# Shaping a minibinder against an LPD29 domain-containing protein

A lone tryptophan sits on one of the strands of our site, a surface of sheet, helices and loops on the LPD29 domain-containing protein from Burkholderia pseudomallei. Every structure and binding effect described here is computed, not measured.

The target sequence: MTTQRMTVAQTASLIRRSVKEAFPDVKFHVRSQSDSGGASVSVEWLDGPNQAQVETIAHRFRAAYFDGSIDDQGSRLATFDGRETRFGADFVHCQRSFSRTFCEKFLARFRGKVEGLRIAGRDDRAWIDADDFDSATSVHRKMCRHSDRLSPQKSPTAERVRAVWDDGYSDSLHVAALRETA

The starting minibinder, 63 residues long: MTDEEMKEEMQKAYDDIIKRVKLSPYQKRELKFLLKVYTKSDPNLQSYIEFLDEVKELEELNK

This is the structural model for those sequences.
């Protein structure tokens, strides 16, 4: 049986459906793009789940997964509805934007602890700033882990993807982490 | 820090790691993609921090 190949647009559509199923109350903007550097999908949203939660779903649809091991190309395929499939996105990037309200709620725990702590930017693209760069960085990293108490729902679309396990070079992909051990 | 200065610093960080660290072809392509993503709109302090963290993480992976 030959490997099914999907376009980056088809892949983006599957990613869009999957993240919407997992977080139905979150508005996701999913875009695909191809250029000389590769095919990519960007997933963007405001507030809500943290980046890792969304990546756990979206990264299932990468054409190849790299985990820092020696080059292992083309051996990381998946099945989609039981058919061996190569998805069309070389890269999948997930990025959360923050509202001023989200930042205000998060920063309440740091009031009086960081000099010059403030919220900058637009109402729907806010960021945290402080007098000291290292302090701003530390607070930002903590905010990146904040999930606004959301948990993902089951995504039927994402569950149609099963990892084809590696040939001994590559580790378990985040897609592979969802595969059956048997 | 101005938008232009942030873009310049992110580009410098990219150029530096490409020269100093033996990255795989995929890692180079992915980092170039991320550089484009973080610089294509008006960058802010968070975009700058996030890109530098990606560079640092990638360097640690290849030690």
């Amino acid at each position: 049986m030959t490997t099914q190949r999907m376009t980056v647009a088809q892949t983006a559509s599957l990613i869009r459906r999957s993240v919407k199923e997992a977080f139905p109350d979150v508005k996701f903007h999913v875009r695909s793009q191809s250029d000389s550097g590769g095919a990519s999908v960007s997933v963007e949203w405001l507030d809500g789940p943290n980046q890792a939660q969304v990546e756990t779903i979206a990264h299932r649809f990468r054409a190849a997964y790299f985990d820092g091991s020696i080059d292992d190309q083309g051996s990381r395929l998946a099945t989609f509805d039981g058919r061996e499939t190569r998805f069309g996105a070389d890269f999948v990037h997930c990025q959360r934007s923050f509202s001023r309200t989200f930042c205000e709620k998060f920063l309440a725990r740091f009031r009086g602890k960081v000099e010059g702590l403030r919220i900058a930017g637009r109402d729907d693209r806010a960021w945290i700033d402080a007098d000291d760069f290292d302090s701003a960085t530390s607070v930002h990293r903590k905010m990146c882990r904040h999930s606004d108490r959301l948990s993902p729902q089951k995504s039927p679309t994402a569950e149609r993807v099963r990892a084809v396990w590696d040939d001994g070079y590559s580790d378990s992909l985040h897609v592979a982490a969802l595969r059956e051990t048997a | 820090m101005t938008d232009e200065e942030m873009k310049e610093e992110m580009q410098k960080a990219y150029d530096d790691i490409i020269k100093r660290v033996k990255l795989s072809p995929y890692q180079k392509r992915e980092l170039k993609f991320l550089l484009k993503v973080y610089t294509k709109s008006d960058p802010n302090l968070q975009s700058y921090i996030e890109f530098l963290d990606e560079v640092k993480e990638l360097e640690e992976l290849n030690k």

Each design is made from the template, meaning the best binder so far.

## 1. Position 53

Glutamate in place of Asp53 leaves predicted binding about the same. The replacement lengthens an acidic side chain on the binder's helix 3, but neither this design nor the starting binder can be placed reliably on the target, so we have no contacts to compare.

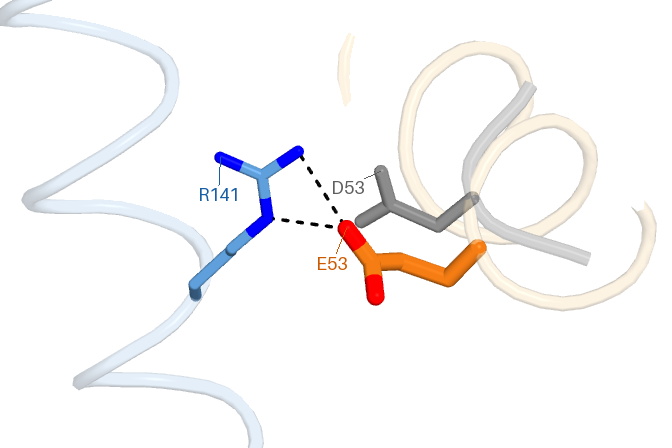
Glutamate (orange) in place of Asp53 (gray), with target Arg141 in blue. Only one of the repeated predictions is pictured each time, with dashes for its possible hydrogen bonds; a bond that most other predictions lack is treated as absent in the text.

## 2. Positions 29 and 33

Lysine in place of Arg29, with leucine in place of Phe33, gives a predicted loss. Helix 2 keeps its charge but gives up a guanidinium group and an aromatic ring. With the binding mode still uncertain, contacts cannot explain the result.

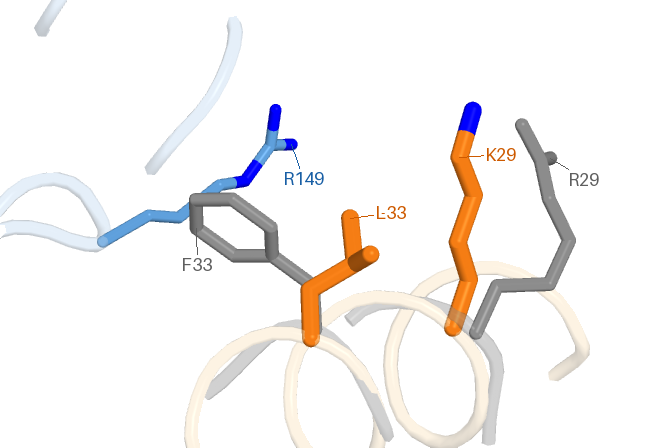
Lysine in place of Arg29 and leucine in place of Phe33, with target Arg149 and the old binder laid onto the new pose.

## 3. Positions 44 and 61

Leucine in place of Asn44 and tyrosine in place of Leu61 bring a large predicted gain. We now have a credible pose. On helix 3, Tyr61 lies against the target's loop residue Tyr169 and hydrogen-bonds to its backbone, a combination leucine's side chain cannot offer. Leu44 finds no consistent partner. The tyrosine seems the likelier cause, although the new leucine could stabilize its helix. Both enter the template.

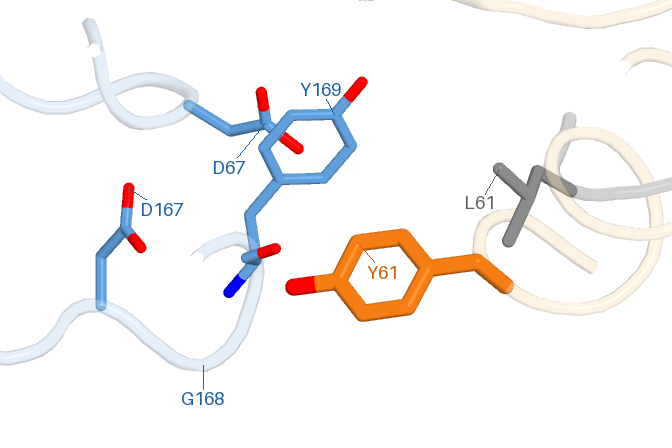
Tyrosine in place of Leu61, with target Asp67, Asp167, Gly168 and Tyr169.

## 4. Positions 29 and 41

Glutamine in place of Arg29, alongside tyrosine in place of Ser41, is expected to reduce affinity sharply. Gln29 still rests on target Phe91 but, being neutral, loses arginine's salt bridge to target Asp90. In the binder's loop, Tyr41 meets target Gln95 more fully than serine did. The whole binder also shifts, making new contacts while breaking others, including the bridge from Lys36 to target Asp35, so the cost is hard to assign.

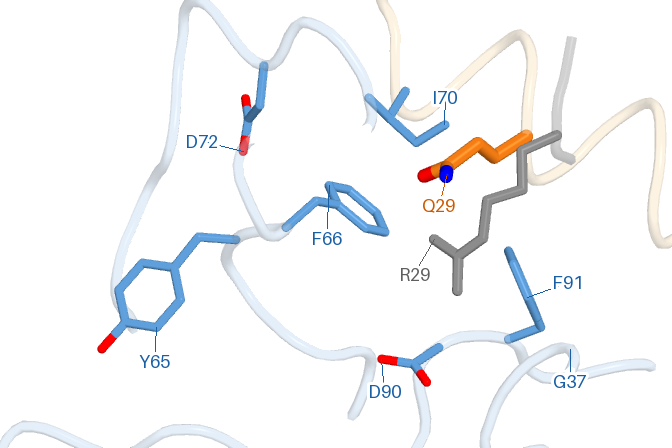
Glutamine in place of Arg29, with target residues including Asp90 and Phe91.

## 5. Position 30

With glutamine in place of Glu30, predicted affinity is essentially unchanged, and the template stays. This helix 2 residue loses a salt bridge to target Arg62 while remaining against target Phe91. That ion pair probably contributes little, as is common when water competes for the charges.

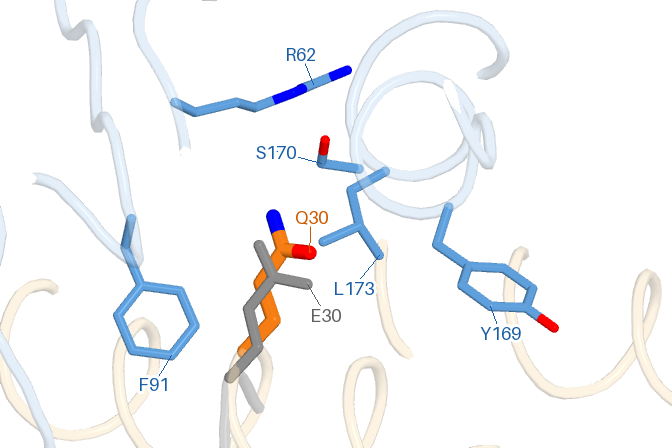
Glutamine in place of Glu30, with target Arg62, Phe91 and Tyr169.

## 6. Positions 29 and 53

Methionine in place of Arg29 and alanine in place of Asp53 make a far poorer predicted binder. In the template, Arg29 pairs with target Asp90 and Asp53 with target Arg141. Neither replacement can form a salt bridge, and the pose becomes uncertain. Either missing charge, or both, could be responsible.

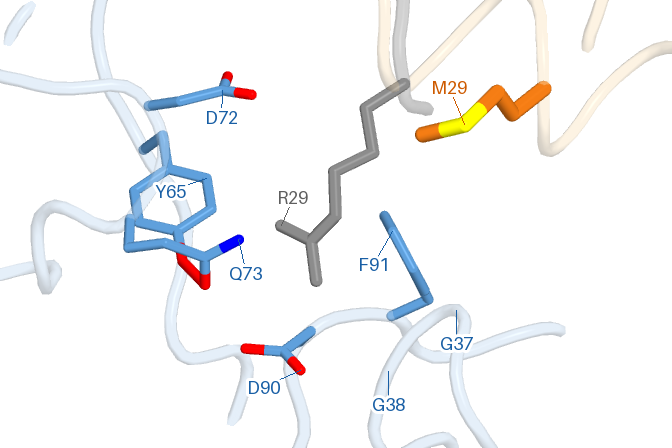
Methionine in place of Arg29, laid onto the template's pose, with target Asp90 and Phe91.

## 7. Position 47

Threonine in place of Ser47 is predicted to impair binding. The serine, early in helix 3, hydrogen-bonds to target Gln95, whereas threonine only grazes it. Binder Ser41 picks up a bond to that glutamine, but Arg29 loses its bridge to target Asp90. Since the hydroxyl is retained, I suspect the added methyl disturbs how the binder sits.

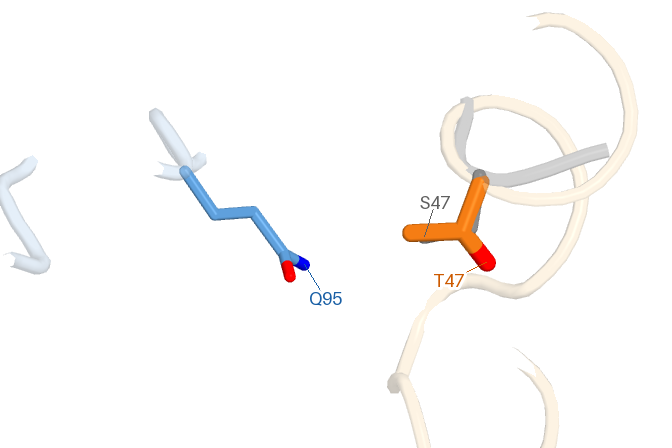
Threonine in place of Ser47, with target Gln95.

## 8. Positions 27 and 58

Methionine in place of Gln27, together with tyrosine in place of Leu58, produces a large predicted loss. Both original residues meet target Tyr169, Gln27 closely from helix 2 and Leu58 lightly from helix 3. Crowding around that ring is conceivable, but the new design has no dependable pose to show it.

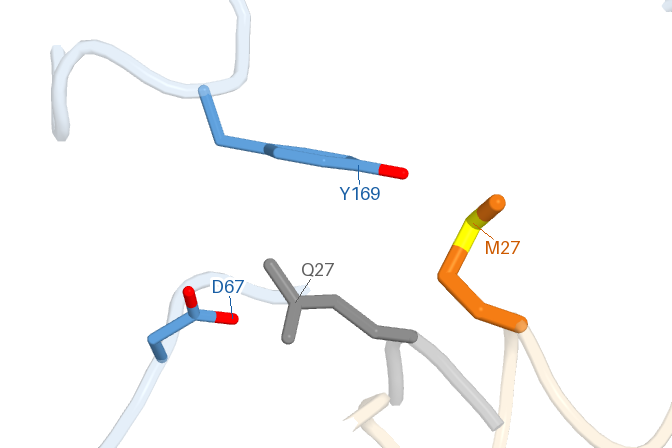
Methionine in place of Gln27, laid onto the template's pose, with target Asp67 and Tyr169.

## 9. Positions 25 and 29

Arginine in place of Pro25 and glutamine in place of Arg29 are expected to reduce affinity. Pro25 had no regular partner, and Arg25 merely brushes target Asp72. Gln29 forfeits the bridge to target Asp90 and most of the contact with target Phe91. An arginine one turn earlier on helix 2 apparently cannot compensate.

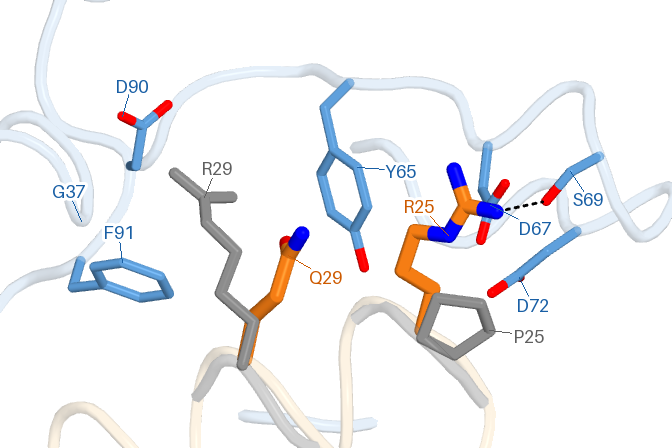
Arginine in place of Pro25 and glutamine in place of Arg29, with target Asp72, Asp90 and Phe91.

## 10. Positions 33 and 36

Tyrosine in place of Phe33, with arginine in place of Lys36, is predicted to impair binding severely. On helix 2, Phe33 nestles among the target's strand residues Ser40, Phe91 and His93, while Lys36 pairs with target Asp35. Burying an extra hydroxyl could be costly, but the binder no longer docks convincingly, and the bulkier arginine may share the blame.

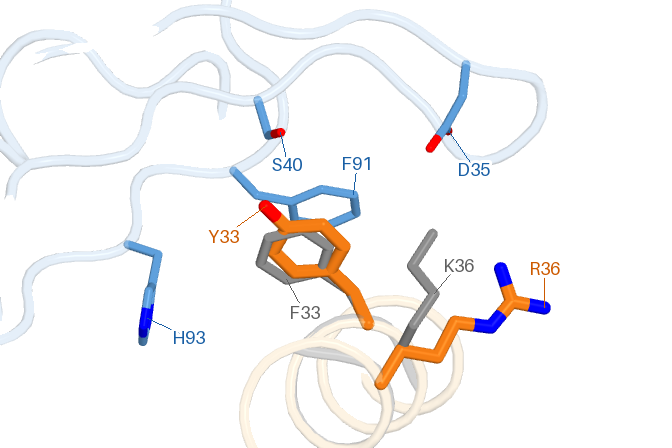
Tyrosine in place of Phe33 and arginine in place of Lys36, laid onto the template's pose, with target Asp35, Ser40, Phe91 and His93.

## 11. Position 54

Lysine in place of Glu54 yields a better predicted binder. The glutamate on helix 3 hardly reached target Tyr169; lysine lies against it and makes a hydrogen bond. A long aliphatic stem ending in a donor plausibly suits both the ring and its polar atoms. Lys54 joins the template.

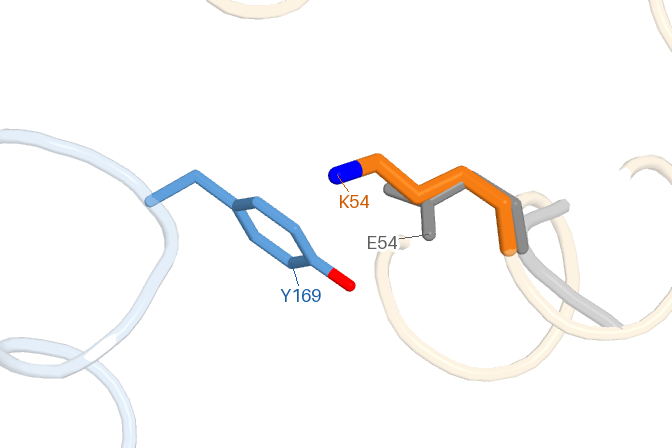
Lysine in place of Glu54, with target Tyr169.

## 12. Positions 33 and 42

For glutamine in place of Phe33 and glycine in place of Asp42, the predicted loss is large. Gln33 keeps contact with target Phe91 but lets go of target Ser40 and His93. In the binder's loop, a salt bridge to target Arg122 gives way to a bond from the glycine backbone to target Arg125. The pose shifts, and Tyr38 also leaves target His93. Lost aromatic surface, lost charge and a looser loop could all contribute.

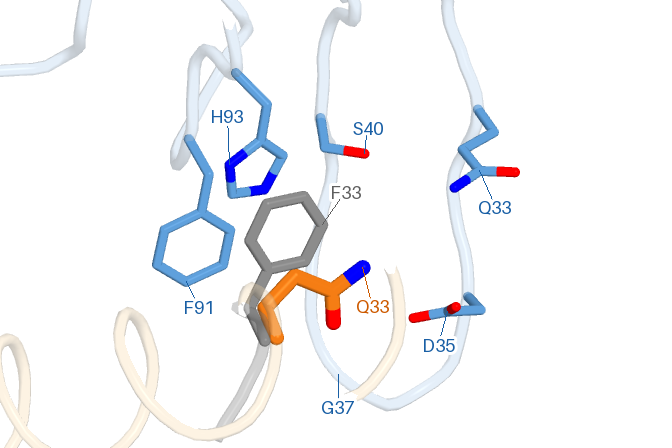
Glutamine in place of binder Phe33, with target Ser40, Phe91 and His93.

## 13. Positions 37 and 45

Lysine in place of Val37 and phenylalanine in place of Leu45 are expected to enhance affinity. Lys37 leans on target His93, as valine did. On helix 3, Phe45 keeps leucine's contacts with target Trp127, Phe133 and His140 and extends to target Ala136 and Thr137, suggesting a better-filled aromatic pocket. Hydrogen bonds also appear from Tyr38 to target His93 and from Glu50 to target Gln95. Neither replacement is tested alone, and both pass into the template.

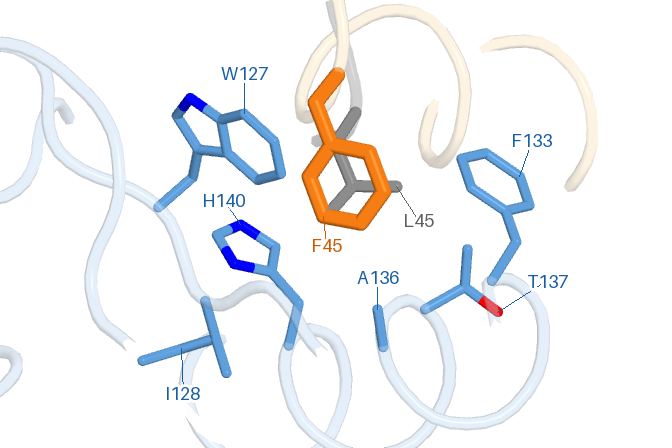
Phenylalanine in place of Leu45, with target Trp127, Phe133, Ala136, Thr137 and His140.

## 14. Positions 26 and 61

Glutamine in place of Tyr26 plus glutamate in place of Tyr61 gives a poorer predicted binder. From helix 2, Tyr26 contacts target Tyr65, Phe91 and Tyr169 and hydrogen-bonds to the backbone of target Asp90; glutamine retains only the Tyr65 contact. Glu61 loses hold of target Tyr169. Removing both rings probably costs more than new contacts elsewhere repay.

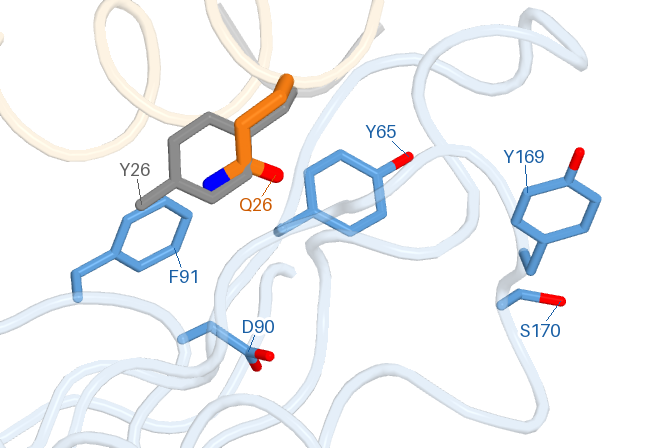
Glutamine in place of Tyr26, with target Tyr65, Asp90, Phe91 and Tyr169.

## 15. Position 30

Tryptophan in place of Glu30 is neutral for predicted binding and is not kept. The indole stays on target Phe91 and adds target Phe66, while Gln27 slips off target Tyr169. As with glutamine earlier, this position seems tolerant.

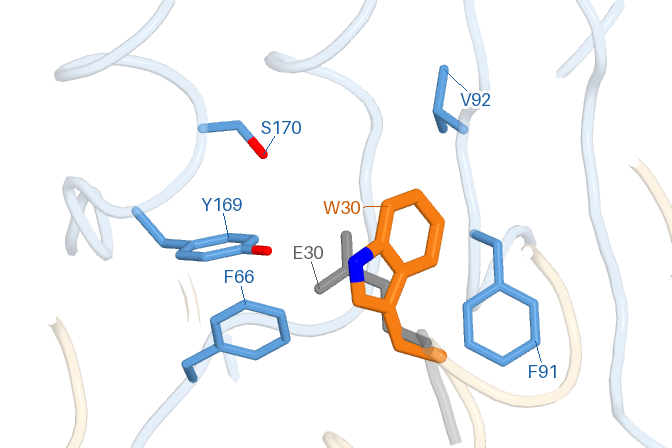
Tryptophan in place of Glu30, with target Phe66, Phe91 and Tyr169.

## 16. Position 27

Tyrosine in place of Gln27 makes no appreciable difference to predicted affinity, so the template stands. Glutamine's contact with target Tyr169 gives way to glancing ones with target Phe66 and Asp67, and binder Tyr61 also leaves target Tyr169. The contacts do not explain why this costs so little.

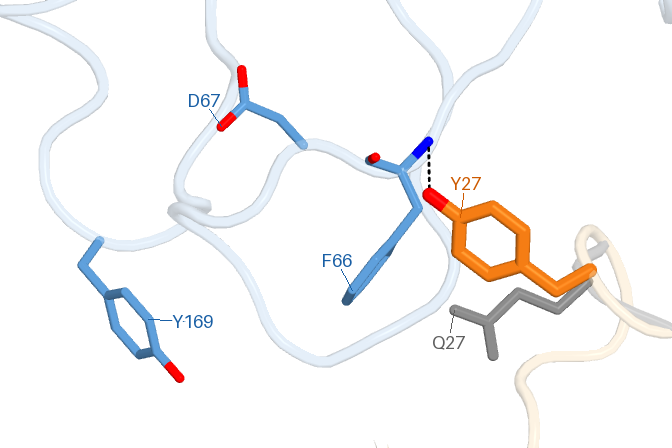
Tyrosine in place of Gln27, with target Phe66, Asp67 and Tyr169.

## What the target wants

Design 13 is the best overall and a far better predicted binder than the start, with a confidently modelled interface. It carries Lys37, Leu44, Phe45, Lys54 and Tyr61.

Its sequence: MTDEEMKEEMQKAYDDIIKRVKLSPYQKRELKFLLKKYTKSDPLFQSYIEFLDKVKELEEYNK

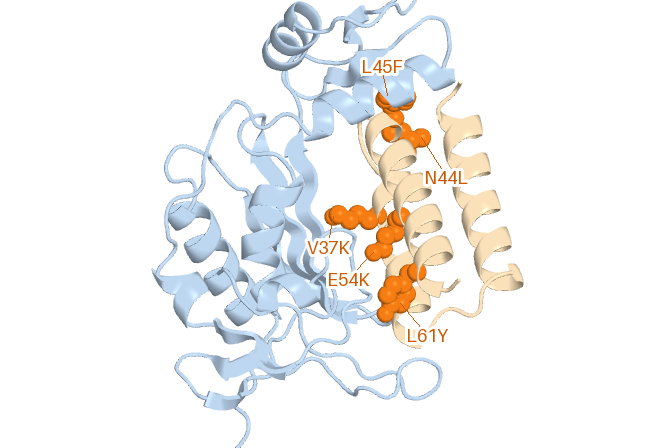
The final complex, with the target pale blue, the binder pale orange and side chains that differ from the start as orange spheres.

The predictions favor aromatic side chains facing the target's own rings: Phe45 beside target Trp127 and Phe133, Phe33 on target Phe91, and Tyr26 and Tyr61 around target Tyr169. They also favor complementary charges, with Arg29 opposite target Asp90, Asp42 opposite target Arg122 and an acid at 53 opposite target Arg141. These preferences are largely inferred from paired replacements.

Single replacements support a small serine at 47, facing target Gln95, and lysine over glutamate at 54, although that lysine's contact with target Tyr169 is not evident in the final model. Binder positions 27 and 30 accept larger rings without benefit. The predictions argue against branching at 47, stripping the rings from 26 and 61 together, and replacing Arg29 or Phe33, where every design that includes a replacement, however conservative, is a poorer predicted binder.